The target is a PhnB-like domain-containing protein from Bacillota.

Target sequence: MVTPYIIFYRQCEEAMDYYEKIFSGKNKEILRYNDYIPDGVTEDVSNYVLHGKMELFDTEITFADEFSKPVVSGNNIHLTIHPSDLAEGTKMYNELKEKGEVFLPPTETFYSPLHTVVQDKFGIVWNIIVI

Starting binder sequence: QTLQEILAEQIKTANKEEAAKLAQTIFSIIQELVAKFHKAKSKKERKEIMRQMAAYIALLVRAGGKADTPQGQAQVIFARDLFAEVVKIDKQ

Co-folded model of the target and the binder:
């Protein structure tokens, strides 16, 4: 099994909550610096995620914050998901595209009623294929 | 002045080479804390070690970011995973 480890610039918890809602994520667990560090030791870390995990589509994904320098989003890694039907896939597409960028608009193919590729507002590229 | 405060100050003024050396030092401290965690005899001692690990990991993130190297990024990832495993053990 190969599992993603996704790093966000200061927005990890916001992103995890976002994906939890969109994908009906399970078993969300967040370890925050603030849960362990007493008052005033490192002021800029109290809300950042040290380590997070959540199950999306039967895959456990690991999450964390970078907070020293911005992360760089590339174009060579896409996360492929298979929504259970067209209605679910369309809903996920519509939510993920908000403040994001559509790389491949919704397309009917011989293998799928909906294939689309969207980069969300956090910079993650989703390859959505309804089966 | 605590070691954590000294390191924090050094990171603020560090150039890339100095930040890389600081990251290496902080990484070594975190590994020593993991060893102490495994030898700890009480839940109170474990909790204190976990507090220290989180603080040094935050410093490692800052030093690694200034160093801006693949090695520093890997050290941060490894340290986060070490912390998650330590928390897992403590919950058992």
């Amino acid at each position: 099994m190969v599992t993603p480890y996704i790093i966000f610039y200061r927005q990890c918890e916001e992103a995890m909550d976002y994906y939890e809602k969109i994908f009906s994520g399970k078993n969300k667990e967040i370890l925050r610096y603030n849960d362990y560090i007493p008052d005033g030791v490192t002021e800029d870390v109290s809300n950042y995620v040290l380590h997070g995990k959540m199950e999306l589509f039967d895959t456990e994904i690991t999450f964390a914050d970078e907070f020293s320098k911005p992360v760089v989003s590339g174009n060579n890694i896409h996360l492929t998901i298979h929504p259970s039907d067209l209605a679910e896939g369309t809903k996920m597409y519509n939510e993920l595209k908000e403040k994001g960028e559509v790389f491949l608009p919704p397309t009917e193919t011989f293998y799928s009623p909906l294939h689309t590729v969207v980069q969300d507002k956090f910079g993650i590229v989703w390859n959505i294929i309804v089966i | 002045q605590t070691l954590q405060e000294i390191l924090a100050e050094q990171i603020k003024t560090a150039n890339k080479e100095e930040a890389a050396k600081l990251a290496q030092t902080i990484f070594s401290i975190i590994q020593e804390l993991v060893a102490k965690f495994h030898k700890a005899k009480s839940k109170k001692e474990r909790k204190e070690i976990m507090r220290q690990m989180a603080a040094y990991i935050a410093l490692l993130v800052r030093a690694g970011g200034k160093a801006d190297t693949p090695q520093g990024q890997a050290q941060v990832i490894f340290a986060r995973d070490l912390f998650a495993e330590v928390v897992k053990i403590d919950k058992q």

All structures and binding outcomes here come from prediction, not measurement.

## Variant 1

The binder is changed by M50I+A55T+F78I, and what follows is a predicted enhancement of binding. On binder helix 3, I50 rests against target Y36 as methionine did, and T55, like alanine, only grazes target I37. Position 78 on helix 4 makes no lasting contact, and binder I77 loses target Y5. These contacts do not explain the gain. The variant becomes the template, the best design so far, on which new mutations are made.

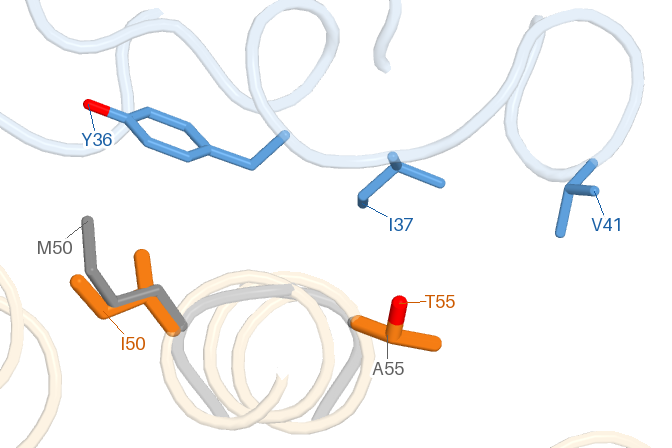
M50I and A55T near target Y36, I37 and V41, with old side chains gray, new ones orange and target residues blue. Only one of the repeated predictions is pictured each time, with dashes for its possible hydrogen bonds; some don't hold up in repeat predictions, and the text doesn't count them.

## Variant 2

What Q4P+I77N produces is tighter predicted binding. Position 4, in helix 1, has no lasting target contact before or after. N77 brushes target Y5 and I7, where isoleucine had no steady contact. Replacing an unused hydrophobic group with a polar one may help, but the contacts say little. Both mutations join the template.

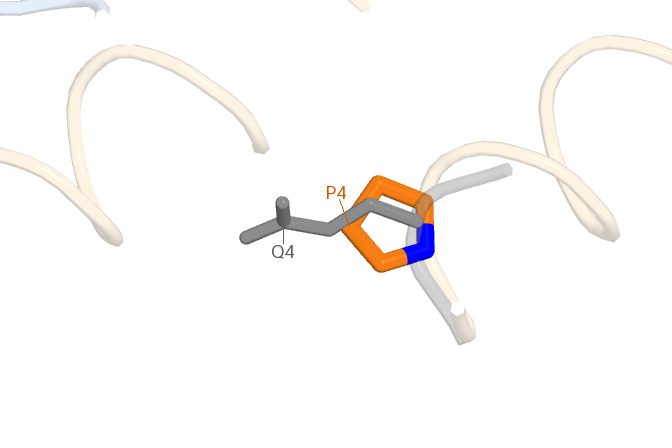
Q4P, with no target residue near enough to draw.

## Variant 3

The computed outcome of V61A+R62Q+N77S is a loss in target engagement. In helix 3, A61 still meets target F67 and adds a backbone hydrogen bond to target S68. Q62 also keeps F67, but gives up arginine's salt bridge to target E43 and its backbone bond to S68. S77 grazes only target Y5. The missing charge pair is a plausible cause, and the template stays.

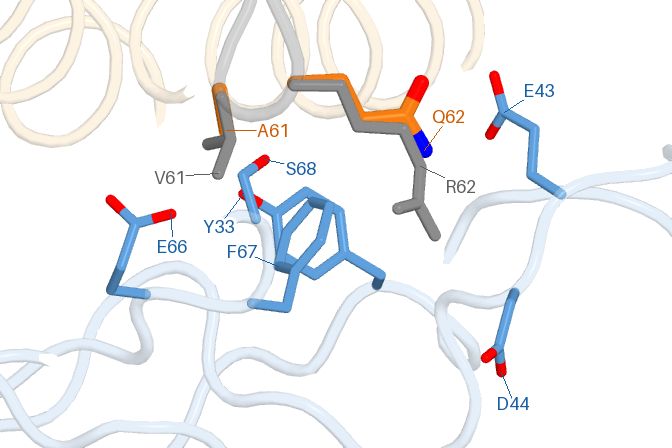
R62Q and V61A among target Y33, E43, D44, E66, F67 and S68.

## Variant 4

According to the prediction, A54V+D68S+D81G binds worse than the template. V54 extends alanine's contact with target I37 to Y33, Y36 and L50. However, loop residue 68 trades its salt bridge with target K69 for a hydrogen bond, and G81 loses aspartate's hydrogen bond to target Y5. The polar losses may outweigh the added packing, or glycine may loosen helix 4.

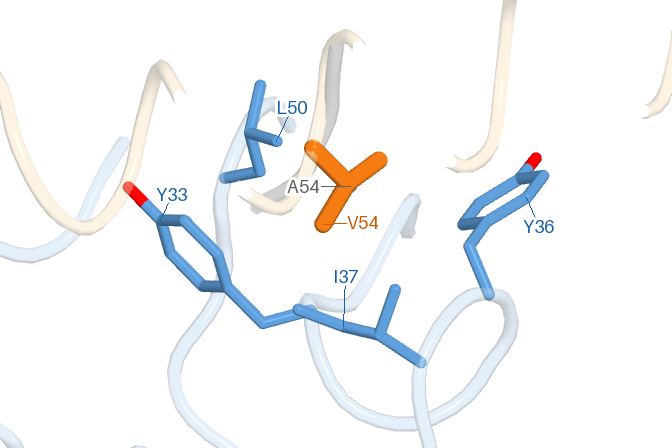
A54V beside target Y33, Y36, I37 and L50.

## Variant 5

With R62K+N77R+R80F, the complex is expected to be much less stable. No reliable pose emerges, so only the old contacts can guide us. Binder R80 lay along target L50 and A64 and hydrogen-bonded to the D65 backbone. Phenylalanine cannot supply that bond, although the shorter cation at 62 and the new charge at 77 could also matter.

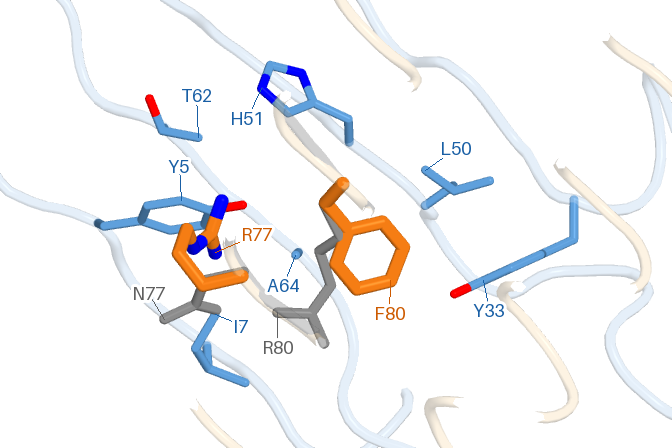
R80F and N77R overlaid on the template's pose, near target Y5, I7, Y33, L50, H51, T62 and A64.

## Variant 6

Following T55I+I57V+V61A, the binder is predicted to bind more weakly. I55 now rests against target I37, and V57 retains target Y33 and L50. A61 keeps target F67 and again bonds to S68, while binder R62 gains a hydrogen bond to the target D44 backbone. No partner disappears, but the smaller side chains at 57 and 61 may fill their spaces less well.

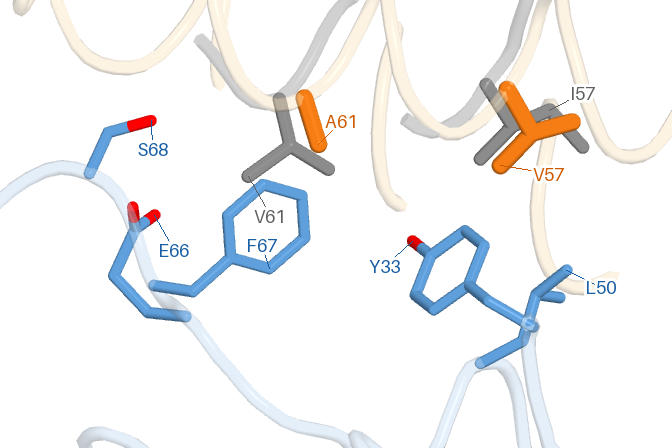
V61A and I57V near target Y33, L50, E66, F67 and S68.

## Variant 7

The mutations L59K+V61G impair modelled binding. K59 forms a salt bridge with target E43, where leucine had no lasting contact, and binder R62 again reaches the D44 backbone. G61 makes a backbone hydrogen bond to target S68 but loses F67. The new polar contacts apparently cannot make up for removing a hydrophobic side chain and putting flexible glycine in a helix.

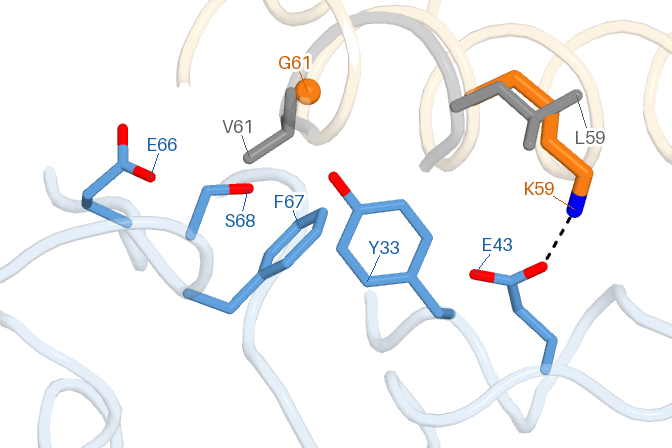
V61G and L59K near target Y33, E43, E66, F67 and S68.

## Variant 8

V61T+R62A+F83W produces far weaker predicted binding. T61 keeps target F67, but A62 abandons both F67 and the E43 salt bridge. On helix 4, W83 adds target H51 to phenylalanine's partners L31, Y36 and L50, while binder V87 loses L31 and Y36. The larger ring may displace its neighbor, compounding the loss of arginine.

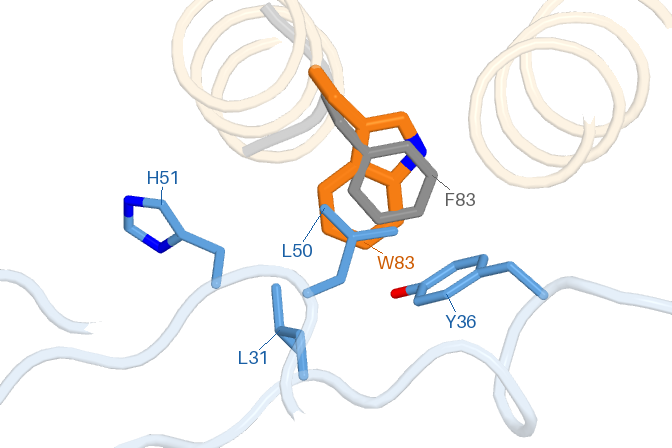
F83W among target L31, Y36, L50 and H51.

## Variant 9

For I50P+F83I, the computed outcome is a large loss. P50 still touches target Y36, but I83 reaches only target L50, leaving L31 and Y36. Binder R62 loses its salt bridge, though binder D81 gains a hydrogen bond to target H51. Isoleucine probably cannot span the patch that the ring covered, and proline may distort helix 3.

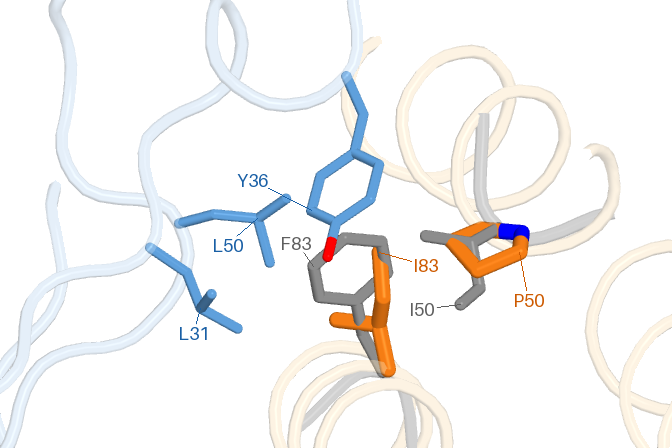
F83I and I50P beside target L31, Y36 and L50.

## Variant 10

The prediction has L7F+T55W+G65A binding better than the template. Whereas T55 only grazed target I37, W55 lies against P38 and V41 in the same target loop. A broad indole ring suits such nonpolar side chains. A65 settles against target S68, where glycine only brushed S68 and K69, and alanine also favors a helix. Position 7 makes no steady contact either way. Credit cannot be divided, and all three mutations enter the template.

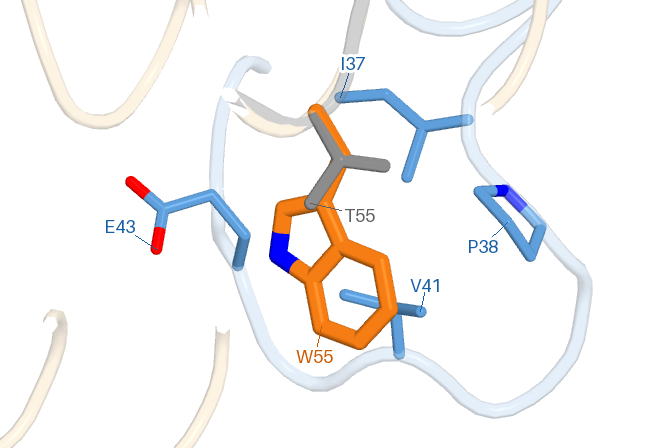
T55W near target I37, P38, V41 and E43.

## Variant 11

If the binder acquires W55M+A84L, the modelled complex is much less stable. M55 touches target I37 instead of P38 and V41. Binder R51 loses target Y36 and P38, and binder A65 loses S68. L84 adds target L31 to alanine's H51 contact, but binder K88 comes close to the like-charged target K53. Losing the ring may release the loop, or the bulkier residue at 84 may disturb the fit.

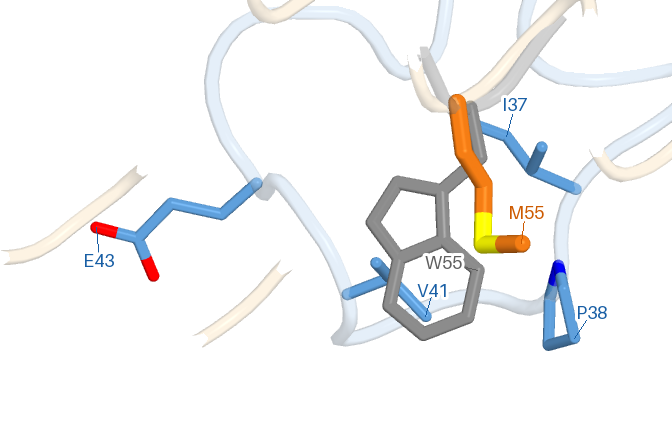
W55M near target I37, P38, V41 and E43.

## Variant 12

Following A58I+A65H+V87L, predicted binding is far weaker. I58 touches target I37, V41 and V45 as well as alanine's partner Y33. H65 keeps target S68, and L87 keeps target L31 and Y36. Yet binder R51 loses P38, and R62 loses its E43 salt bridge. All three side chains grow, so crowding is a reasonable inference: more contacts need not mean a better fit.

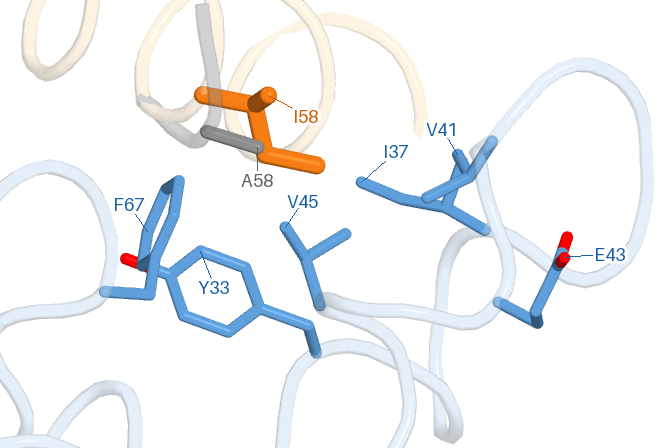
A58I among target Y33, I37, V41, E43, V45 and F67.

## Variant 13

The binder is changed by L59R+D81W+F83M, with severe predicted impairment. R59 loses leucine's faint contact with target E43. W81 lies against target H51 and T62, where aspartate grazed Y5 and H51. M83 keeps target Y36 and L50 but misses L31, and binder I57 loses target L50. Flexible methionine may substitute poorly for a flat ring, though W81 could also upset the packing.

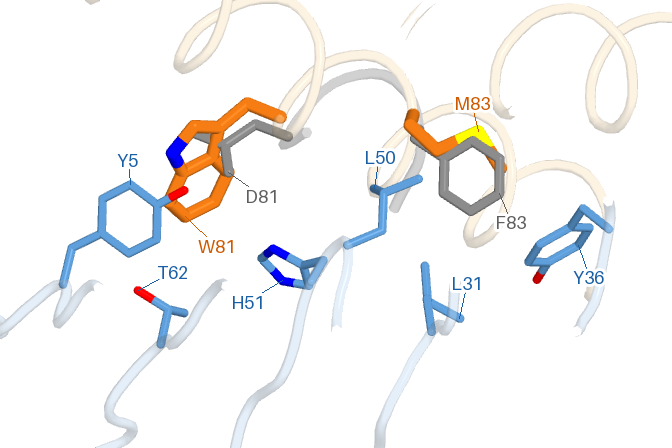
F83M and D81W near target Y5, L31, Y36, L50, H51 and T62.

## Variant 14

What A58G+F83K+V87I produces is much weaker computed binding, with no trustworthy placement on the target. Lysine brings a charge to the position facing target L31, Y36 and L50, and burying it would be costly. Glycine also removes the methyl group that met target Y33, while I87 adds bulk beside L31 and Y36.

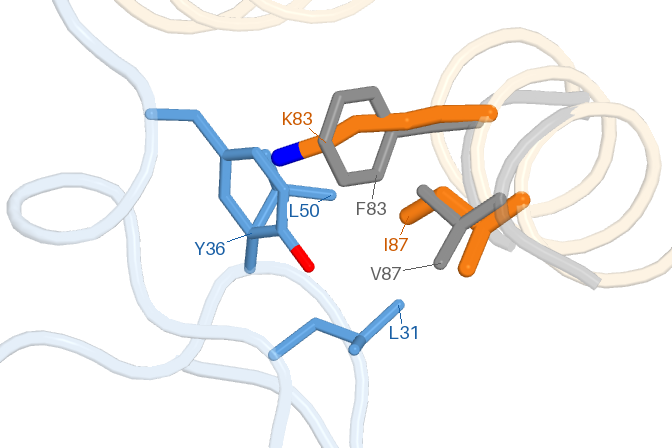
F83K and V87I overlaid on the template's pose, beside target L31, Y36 and L50.

## Variant 15

The expected outcome of W55N+A65E+D68E is a large loss. N55 touches target I37 and hydrogen-bonds to the V41 backbone, but leaves P38, and binder R51 again loses Y36 and P38. E65 adds hydrogen bonds to target F67 and S68, yet sits near the like-charged E66. E68 preserves the K69 salt bridge. New contacts from binder P4 to V41 and A54 to I37 apparently do not offset the repulsion and the missing ring.

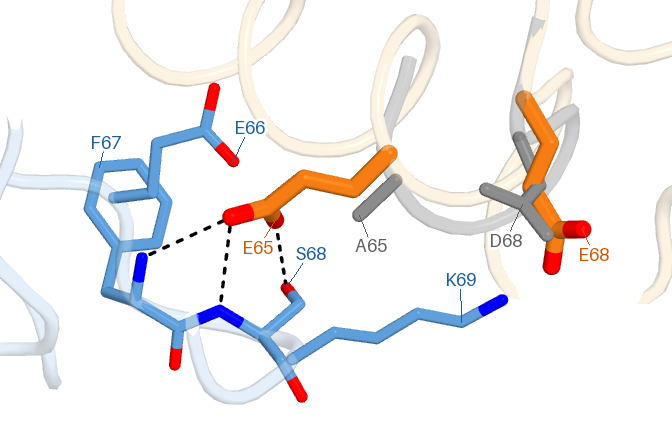
A65E and D68E near target E66, F67, S68 and K69.

## Variant 16

According to the prediction, I57H+D68E binds far worse than the template. H57 touches and hydrogen-bonds to target Y33 but loses L50, and E68 now only skims target K69. The pose shifts: binder R51, W55 and A58 lose Y36, P38 and Y33 respectively, while binder A54 gains I37, and R80 and D81 engage Y5. Since E68 held its salt bridge in variant 15, the polar ring at 57 is the likelier cause.

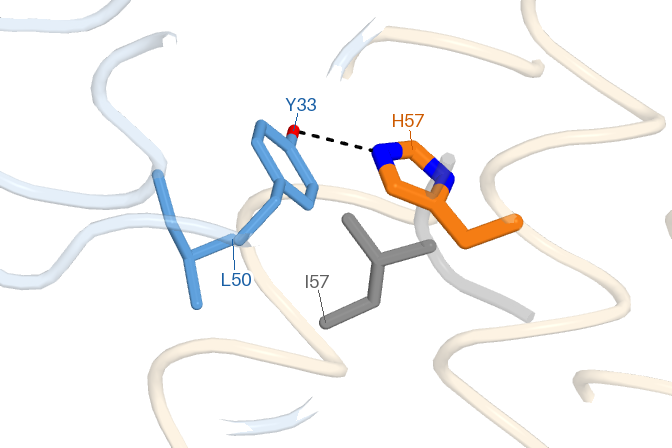
I57H beside target Y33 and L50.

## Variant 17

Given I57F+N77D+F83E, the complex is expected to be far less stable, and no dependable pose is found. Glutamate puts a charge where F83 met the hydrophobic patch. F57 may also be too large for isoleucine's place against target Y33 and L50, while D77 adds a charge near target Y5 and I7.

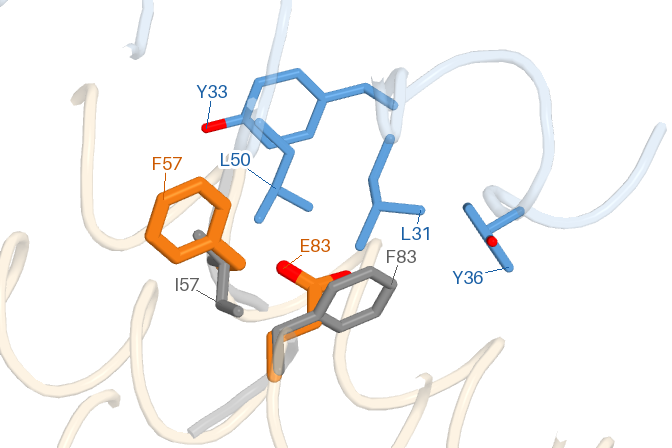
F83E and I57F overlaid on the template's pose, near target L31, Y33, Y36 and L50.

## What the predictions favor

The best design is variant 10, which differs from the start by Q4P+L7F+M50I+A55W+G65A+I77N+F78I. It is predicted to bind far better than the starting binder, with a confidently modelled interface.

Final binder sequence: QTLPEIFAEQIKTANKEEAAKLAQTIFSIIQELVAKFHKAKSKKERKEIIRQMAWYIALLVRAGAKADTPQGQAQVNIARDLFAEVVKIDKQ

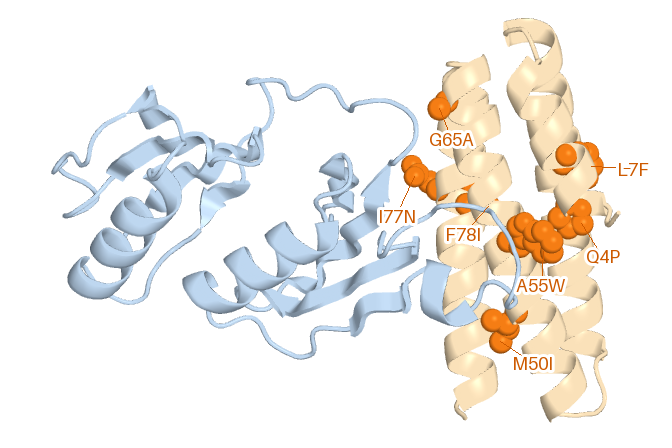
The final complex, with the target pale blue, the binder pale orange and side chains that differ from the start as orange spheres.

Binder helices 3 and 4 carry the interface, and because mutations came in groups, each positional preference is an inference. The predictions favor hydrophobic side chains of the right size over target L31, Y33, Y36 and L50: phenylalanine at binder position 83, isoleucine at 50 and 57, and valine at 87. They also favor V61 against target F67, and W55 with R51 against the target loop around P38. Small alanines suit 58, 65 and 84, facing target Y33, S68 and H51.

Around this core, the predictions favor binder R62 paired with target E43, D68 paired with K69, and R80 bonding to the D65 backbone. They disfavor charge at 83, an acid near target E66, shrinking 57 or 61, enlarging those alanines, and introducing glycine or proline into the contact helices.